# Side-chain swaps in a nanobody against SepF

The surface covered by the nanobody combines one face of a helix, the neighbouring β-strands and a loop carrying charged side chains. It belongs to SepF, a cell division protein from Gloeothece. All structures and effects described here come from computational prediction and assessment of the interface, not from measurement.

The target sequence, which may represent a single domain, is: MRATQSELSVFYLSHLEEVTEVIDILRERQTVIVNLEQLNLAKTQRVIDWISGCTQAIDGQIIWLGERSFMFAPCTVKVIADESKRSYISPRVKVS

The starting nanobody, numbered sequentially without an antibody scheme, is: EVQLVESGGGLVQAGGSLRLSCVASGITLSDYAMAWYRQPPGNERDWVATILLRTTAYADSVKGRFTVSRDNAKNTLYLQMNSLEPEDTATYYCWDDRNKIWGQGTLVTVSS

Predicted starting complex, target first:
């Protein structure tokens, strides 16, 4: 195992309790992808707000991958996406 | 027939406002993610705004001037465009992420 190798974790969330594991990964400045398709609409909104707040607190990045999938990355990770095709890339989720 | 139809485009002077609508027929609009894109004359299609449930995100160039919203009861997506600038001139398209379909486009022209 390389000491500097970045890790990427992928979660398919079915219960809100699982969000704490995602937050722990973000606190360690690692990248995570989450899928929220198994959550109802209210829980989906809560998870988006929760993880986005944590990501913003570490000056991280929030990338919507389409459907109900999101990438949350720390600022130390350079995310490269093909924005000319369909990508939605947001460094911050705006709450209105 | 399944389609998305944008409307509300037109000619407006700089500083003006327009409200675009995107209405679906033959399908129910996505209940989680929809977006607006625009294609300026001679350029590629650029992302403008996304609505995901109640969460919204905007391209830096429109932030503070444009507001995306939707009315699920009317099966309609909206884009309120304020303080329009000539650089906002483009054909505007709605995108439904669930069904992977584009609307036909509505032309917005902003004169100086």

Initially, the binder's CDR2 loop lies against the target's helix around Gln45 and Ile48 and reaches its strand residues Trp64 and Phe70. CDR1 and CDR3 meet the target's Trp64 and the loop bearing Glu67 and Arg68. Each trial alters the running best, which at first is this starting design.

## Trial 1: Arg54 to Gly and Thr56 to His

Of the two, the running best and the variant with Arg54 to Gly and Thr56 to His, the better predicted binder is the running best. In CDR2, Arg54 rests against the target's Gln45 and hydrogen-bonds to it through the backbone, while Thr56 only grazes the target's Ser96. The variant cannot be placed reliably. Glycine removes packing and may loosen the loop, but either swap could be responsible.

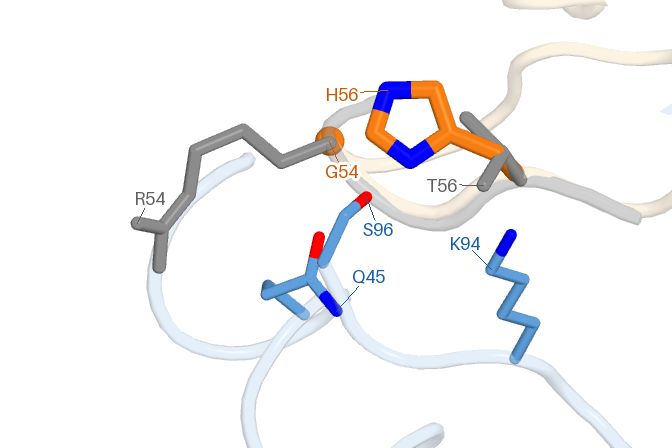
Arg54 to Gly and Thr56 to His, overlaid on the earlier pose, with old side chains in gray, new ones in orange and the target's Gln45, Lys94 and Ser96 in blue. Dashes in these pictures mark polar contacts in a single prediction; the text follows the consensus of the predictions, so the two can differ.

## Trial 2: Thr56 to Ala and Asp97 to Glu

By the model's reckoning, the variant with Thr56 to Ala and Asp97 to Glu is a weaker binder than the running best. Asp97, in CDR3, lies against the target's Trp64 and Gly66 and hydrogen-bonds to the backbone of its Glu67. The variant's position is uncertain. Since Thr56 contributes so little contact, lengthening the acid is the likelier cause, although this trial cannot separate the two.

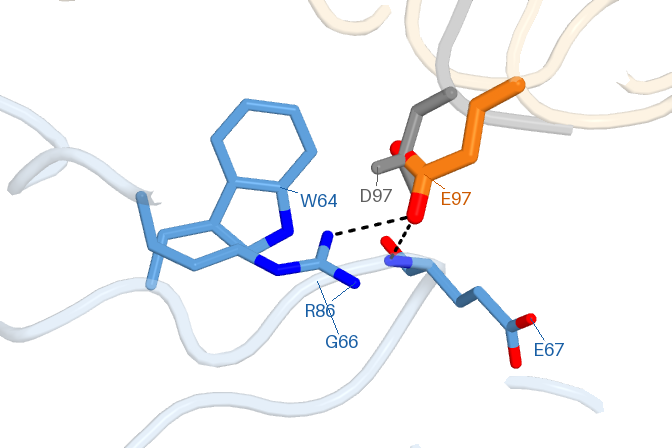
Asp97 to Glu beside the target's Trp64, Gly66, Glu67 and Arg86.

## Trial 3: Asp97 to Ser

As a variant of the running best, Asp97 to Ser is predicted to bind the target more weakly. No dependable arrangement of the complex emerges. Serine can form hydrogen bonds, but it is shorter and uncharged, and may fail to replace aspartate's hold on the backbone of the target's Glu67.

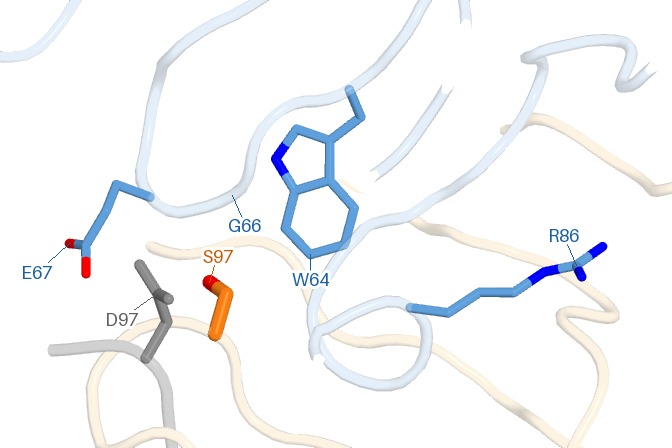
Asp97 to Ser with the target's Trp64, Gly66, Glu67 and Arg86.

## Trial 4: Leu52 to Phe and Leu53 to Tyr

If Leu52 to Phe and Leu53 to Tyr go ahead, the running best is expected to remain the better binder. Within CDR2, Leu52 nestles among the target's Ile48, Trp64 and Phe70, and Leu53 covers its helix residues Leu41, Thr44 and Gln45. With both rings introduced, the binding geometry is unresolved. One or both may be too bulky for the space a leucine fills.

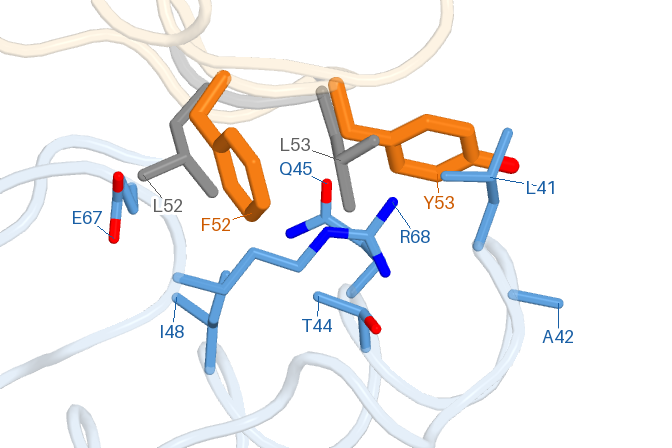
Leu52 to Phe and Leu53 to Tyr, overlaid on the earlier pose near the target's Leu41, Thr44, Gln45 and Ile48.

## Trial 5: Asp97 to Asn

In the presence of Asp97 to Asn, modelled binding appears diminished. The variant again lacks a trustworthy placement. Asparagine keeps nearly the same shape but exchanges the carboxylate for a neutral amide, a poorer hydrogen-bond acceptor. Together with the serine result, this suggests that the contact with the backbone of the target's Glu67 benefits from a charged group.

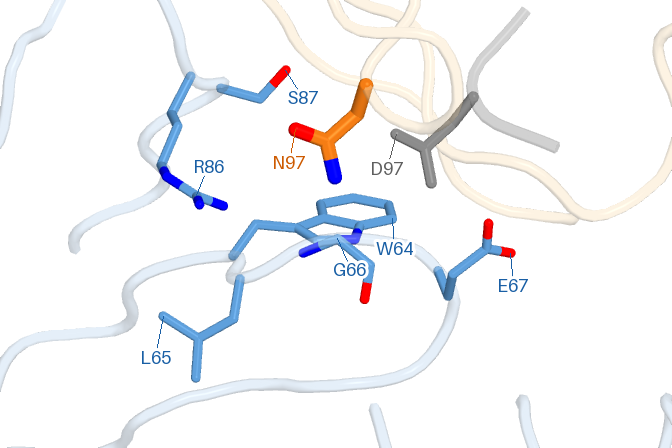
Asp97 to Asn near the target's Trp64, Gly66, Glu67 and Arg86.

## Trial 6: Asp31 to Ala and Ala57 to Leu

Against the running best, the variant with Asp31 to Ala and Ala57 to Leu wins on predicted affinity, and both swaps are carried forward. Ala57, in CDR2, has no stable contact, whereas leucine reaches the target's Ile62, Trp64 and Phe70, a hydrophobic strand surface suited to its branched side chain. In CDR1, Asp31 brushes the target's Leu41 and Arg68, and alanine brushes only Leu41.

The binder also shifts. Its Ala35 meets the target's Trp64 and its Trp102 meets the target's Ser87, while its Tyr32 and Leu52 leave the target's Glu67 and Trp64, respectively. The new leucine packing is a plausible source of the gain, but is not tested alone.

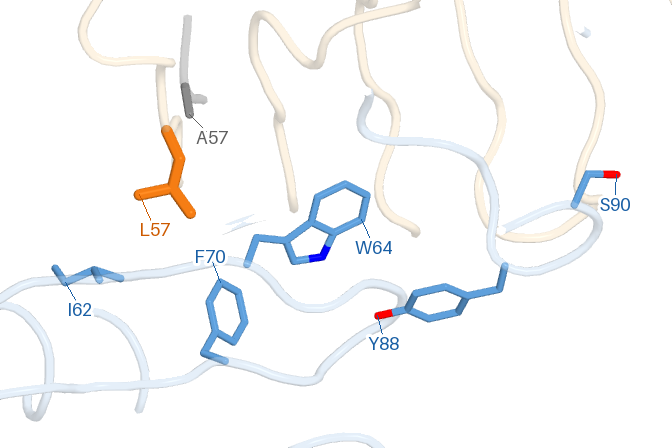
Ala57 to Leu against the target's Ile62, Trp64 and Phe70.

## Trial 7: Tyr32 to Asp and Asn99 to Arg

Between the running best and the variant with Tyr32 to Asp and Asn99 to Arg, the better predicted binder is the variant, which becomes the running best. Tyr32 has no lasting contact in the shifted pose, but aspartate lies against the target's Arg68 and forms a salt bridge with it. Position 99, in CDR3, stays free of steady contact, and the binder's Trp102 leaves the target's Ser87. The charge pair may explain the gain, though an indirect contribution from Arg99 remains possible.

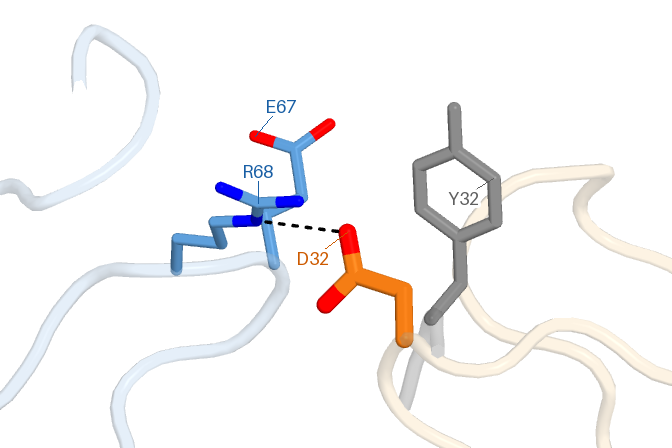
Tyr32 to Asp beside the target's Glu67 and Arg68.

## Trial 8: Arg54 to Gly

The model rates the Arg54 to Gly variant a weaker binder than the running best. Glycine preserves the backbone hydrogen bond to the target's Gln45 but loses the packing against that residue. Made alone, the swap suggests that arginine's side chain adds something of its own, by covering the helix or by keeping CDR2 less flexible.

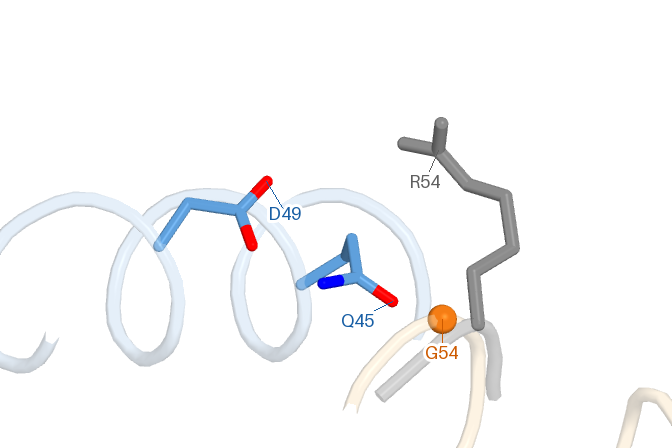
Arg54 to Gly near the target's Gln45 and Asp49.

## Trial 9: Leu52 to Arg

As a variant of the running best, Leu52 to Arg is a far weaker binder in the prediction. Leu52 now rests on the target's Phe70, and with arginine there the complex cannot be modelled with confidence. A long, charged side chain is probably costly to bury against this nonpolar ring.

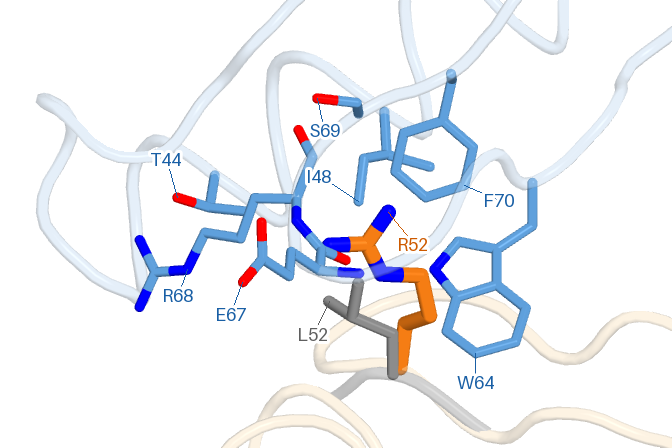
Leu52 to Arg, overlaid on the earlier pose near the target's Ile48, Trp64, Arg68 and Phe70.

## Trial 10: Leu53 to Gly and Arg54 to Tyr

If Leu53 to Gly and Arg54 to Tyr go ahead, the running best will be much the better predicted binder. Leucine's cover of the target's Leu41, Thr44 and Gln45 shrinks to glancing contact with Gln45 and Asp49. Tyr54 takes its packing and backbone hydrogen bond to the target's Asp49 instead of Gln45.

As the pose moves, the binder's Thr55 trades its hydrogen bond with the target's Gln45 for one with the target's Ser52. The binder's Leu52 reaches the target's Ile48, and its Asp97 stops packing against the target's Glu67. The new contacts apparently cannot repay the lost grip around Gln45.

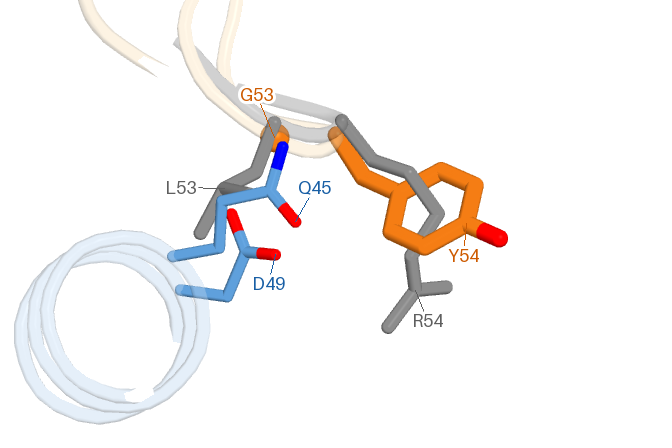
Leu53 to Gly and Arg54 to Tyr by the target's Gln45 and Asp49, with the old binder overlaid on the new pose.

## Trial 11: Asp32 to Glu and Thr55 to Ile

With Asp32 to Glu and Thr55 to Ile present, computed binding appears reduced. Glu32 keeps the salt bridge to the target's Arg68 but no longer packs against it. Ile55 retains contact with the target's Ile48 and adds Ile62, yet has no hydroxyl to hydrogen-bond with Gln45.

The binder's Arg54 also loses its backbone bond to that glutamine, and Asp97 its packing on the target's Glu67, while Leu52 gains the target's Ile48. The added hydrophobic contact seems insufficient to offset these losses, although the two swaps remain entangled.

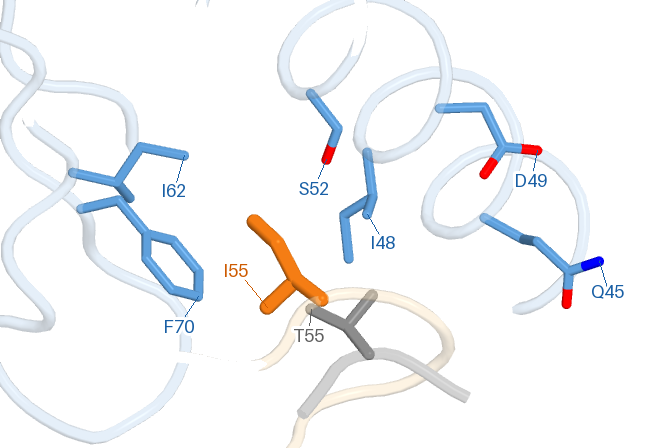
Thr55 to Ile among the target's Gln45, Ile48 and Ile62.

## Trial 12: Leu29 to Ser

Against the running best, the Leu29 to Ser variant wins on modelled affinity and is carried forward. Neither side chain at this CDR1 position holds a contact with the target. Nearby, however, the binder's Ala31 gains a backbone hydrogen bond to the target's Arg68, while Asp32 loses its salt bridge to the same residue. The smaller, polar serine may let CDR1 settle differently, but the contacts alone do not explain why that exchange is favorable.

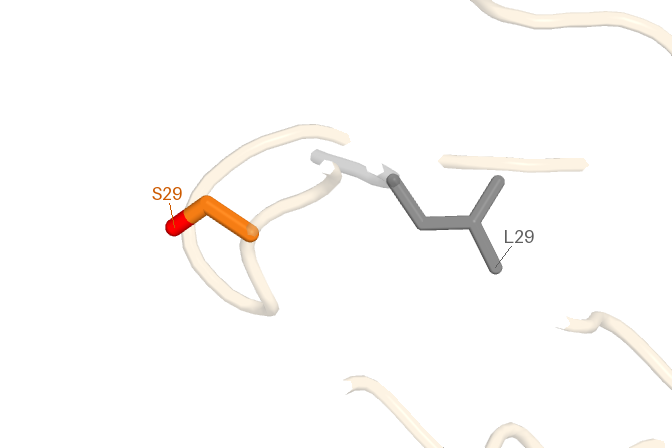
Leu29 to Ser, with the old binder overlaid on the new pose and no target residue near enough to draw.

## Trial 13: Leu52 to Phe and Leu57 to Glu

Of the running best and the variant with Leu52 to Phe and Leu57 to Glu, the running best is by far the better predicted binder. Both leucines touch the target's Phe70, and Leu57 also covers its Ile62 and Trp64. The variant has no reliable docking position. Glutamate would bring a charge onto this hydrophobic patch and phenylalanine may crowd it, so either could do the damage.

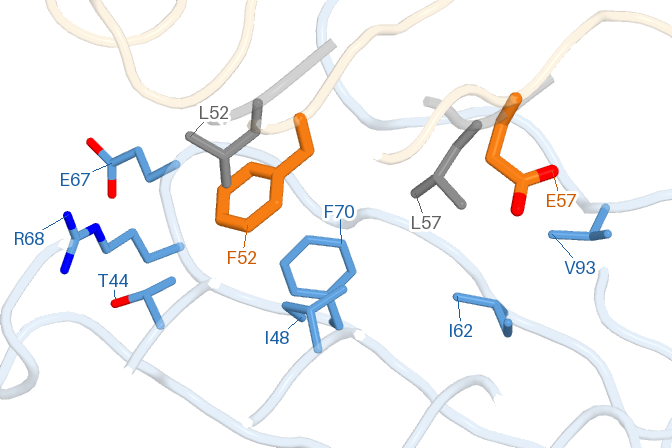
Leu52 to Phe and Leu57 to Glu near the target's Ile48, Ile62 and Phe70.

## Trial 14: Asp97 to Glu

By the model's estimate, the Asp97 to Glu variant is a far weaker binder than the running best. Glutamate keeps the packing on the target's Trp64 and Glu67 and the bond to Glu67's backbone, and even adds contact with Gly66. However, the longer side chain brings its negative charge close to that of Glu67. Repulsion is the likely penalty, which the shorter aspartate seems to avoid.

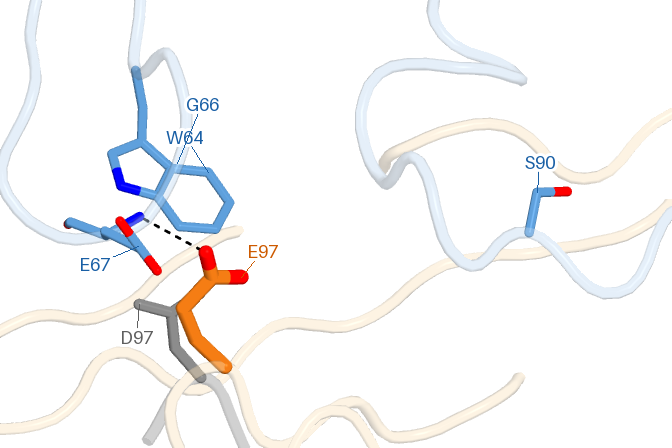
Asp97 to Glu beside the target's Trp64, Gly66 and Glu67.

## Trial 15: Leu52 to Gln

Applied to the running best, Leu52 to Gln yields a much weaker predicted binder. The model finds no convincing fit once the leucine on the target's Phe70 is replaced. Glutamine is neutral and close to leucine in size, so charge and bulk cannot be the whole difficulty here. The site appears to need a nonpolar side chain.

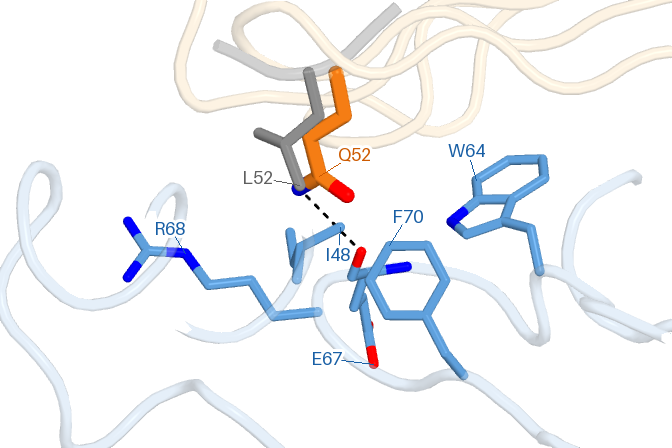
Leu52 to Gln near the target's Ile48, Trp64 and Phe70.

## Trial 16: Thr50 to Ser and Thr55 to Asp

Should Thr50 to Ser and Thr55 to Asp go ahead, the running best is expected to bind far better than the result. Thr50, in CDR2, leans on the target's Trp64, while Thr55 hydrogen-bonds to its Gln45 and touches its Ile48. The variant's orientation is left in doubt. Serine removes a methyl group beside the tryptophan, and aspartate puts a charge beside the isoleucine, so both are plausible causes.

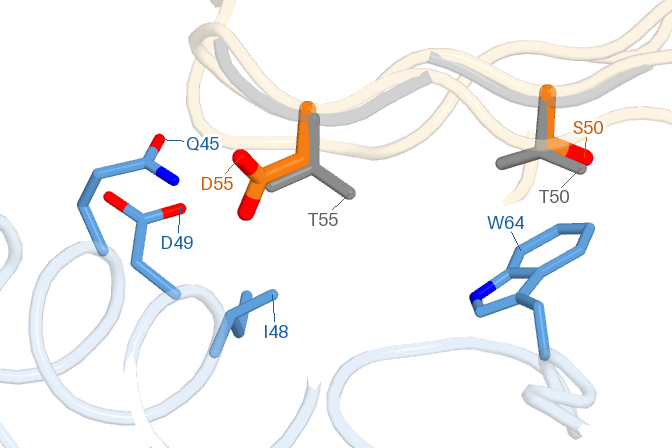
Thr50 to Ser and Thr55 to Asp, overlaid on the earlier pose with the target's Gln45, Ile48, Asp49 and Trp64.

## Trial 17: Arg54 to Gly and Lys100 to Arg

In the presence of Arg54 to Gly and Lys100 to Arg, predicted binding appears greatly diminished. Gly54 again keeps only the backbone bond to the target's Gln45. In CDR3, Lys100 forms a salt bridge with the target's Glu67, whereas arginine merely skims its Ile89, Ser90 and Pro91. The loss exceeds that for the glycine swap alone, which implicates the missing bridge, although that earlier trial used a different running best.

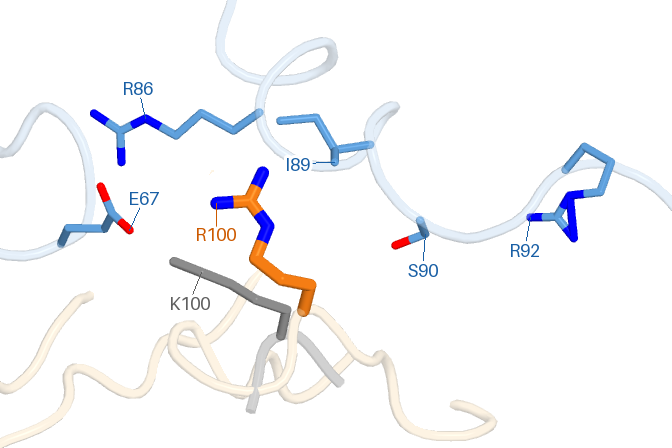
Lys100 to Arg with the target's Glu67, Ile89 and Ser90.

## Trial 18: Ala31 to Asp

Against the running best, the Ala31 to Asp variant loses on computed affinity. Aspartate keeps alanine's packing on the target's Leu41 and its backbone bond to the target's Arg68, and adds a salt bridge to that arginine. The contacts therefore do not account for the loss. One possibility is that stripping water from a carboxylate beside Leu41 costs more than the bridge returns.

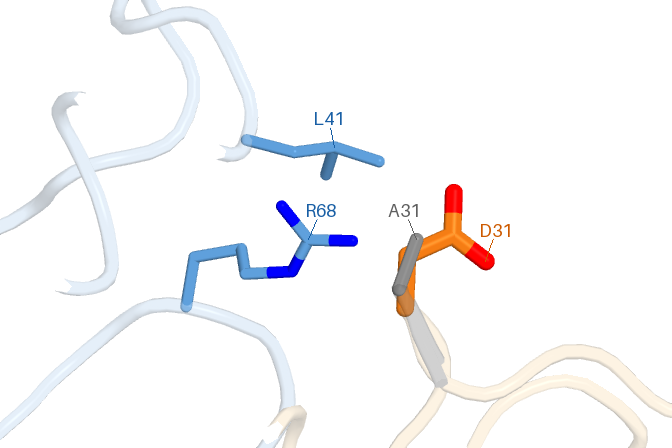
Ala31 to Asp near the target's Leu41 and Arg68.

## The resulting design and the preferences of SepF

The best design overall is the one from trial 12, carrying Leu29 to Ser, Asp31 to Ala, Tyr32 to Asp, Ala57 to Leu and Asn99 to Arg. It is predicted to bind far better than the starting nanobody, and its interface is modelled with confidence.

Its sequence is: EVQLVESGGGLVQAGGSLRLSCVASGITSSADAMAWYRQPPGNERDWVATILLRTTLYADSVKGRFTVSRDNAKNTLYLQMNSLEPEDTATYYCWDDRRKIWGQGTLVTVSS

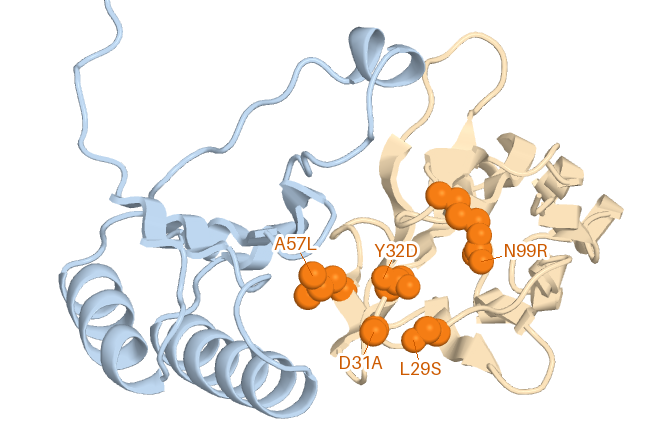
The final complex, with the target in pale blue, the binder in pale orange and side chains that differ from the start as orange spheres.

On the target's strands, the predictions favor nonpolar cover of Ile62, Trp64 and Phe70. The binder's Leu52 and Leu57 supply it, with Ala33, Ala35, Thr50 and the framework residue Trp47 gathered around the tryptophan. On the helix, they favor keeping the target's Gln45 enclosed by the binder's Leu53, Arg54 and Thr55, combining packing with hydrogen bonds from the backbone at 54 and the small hydroxyl side chain at 55.

At the target's Glu67, the preferred partners are a short acid at binder position 97 for the backbone and a lysine at 100 for the carboxylate. Near the target's Leu41 and Arg68, the predictions favor alanine at binder position 31, supported indirectly by serine at 29.

They disfavor polar or charged residues at binder position 52, glycine at 54, and a longer acid or a neutral polar residue at 97. Aromatic rings at 52 to 54 and acids at 55 or 57 also fare poorly, though only in paired swaps. An extra salt bridge or hydrophobic contact does not by itself improve predicted binding to this surface.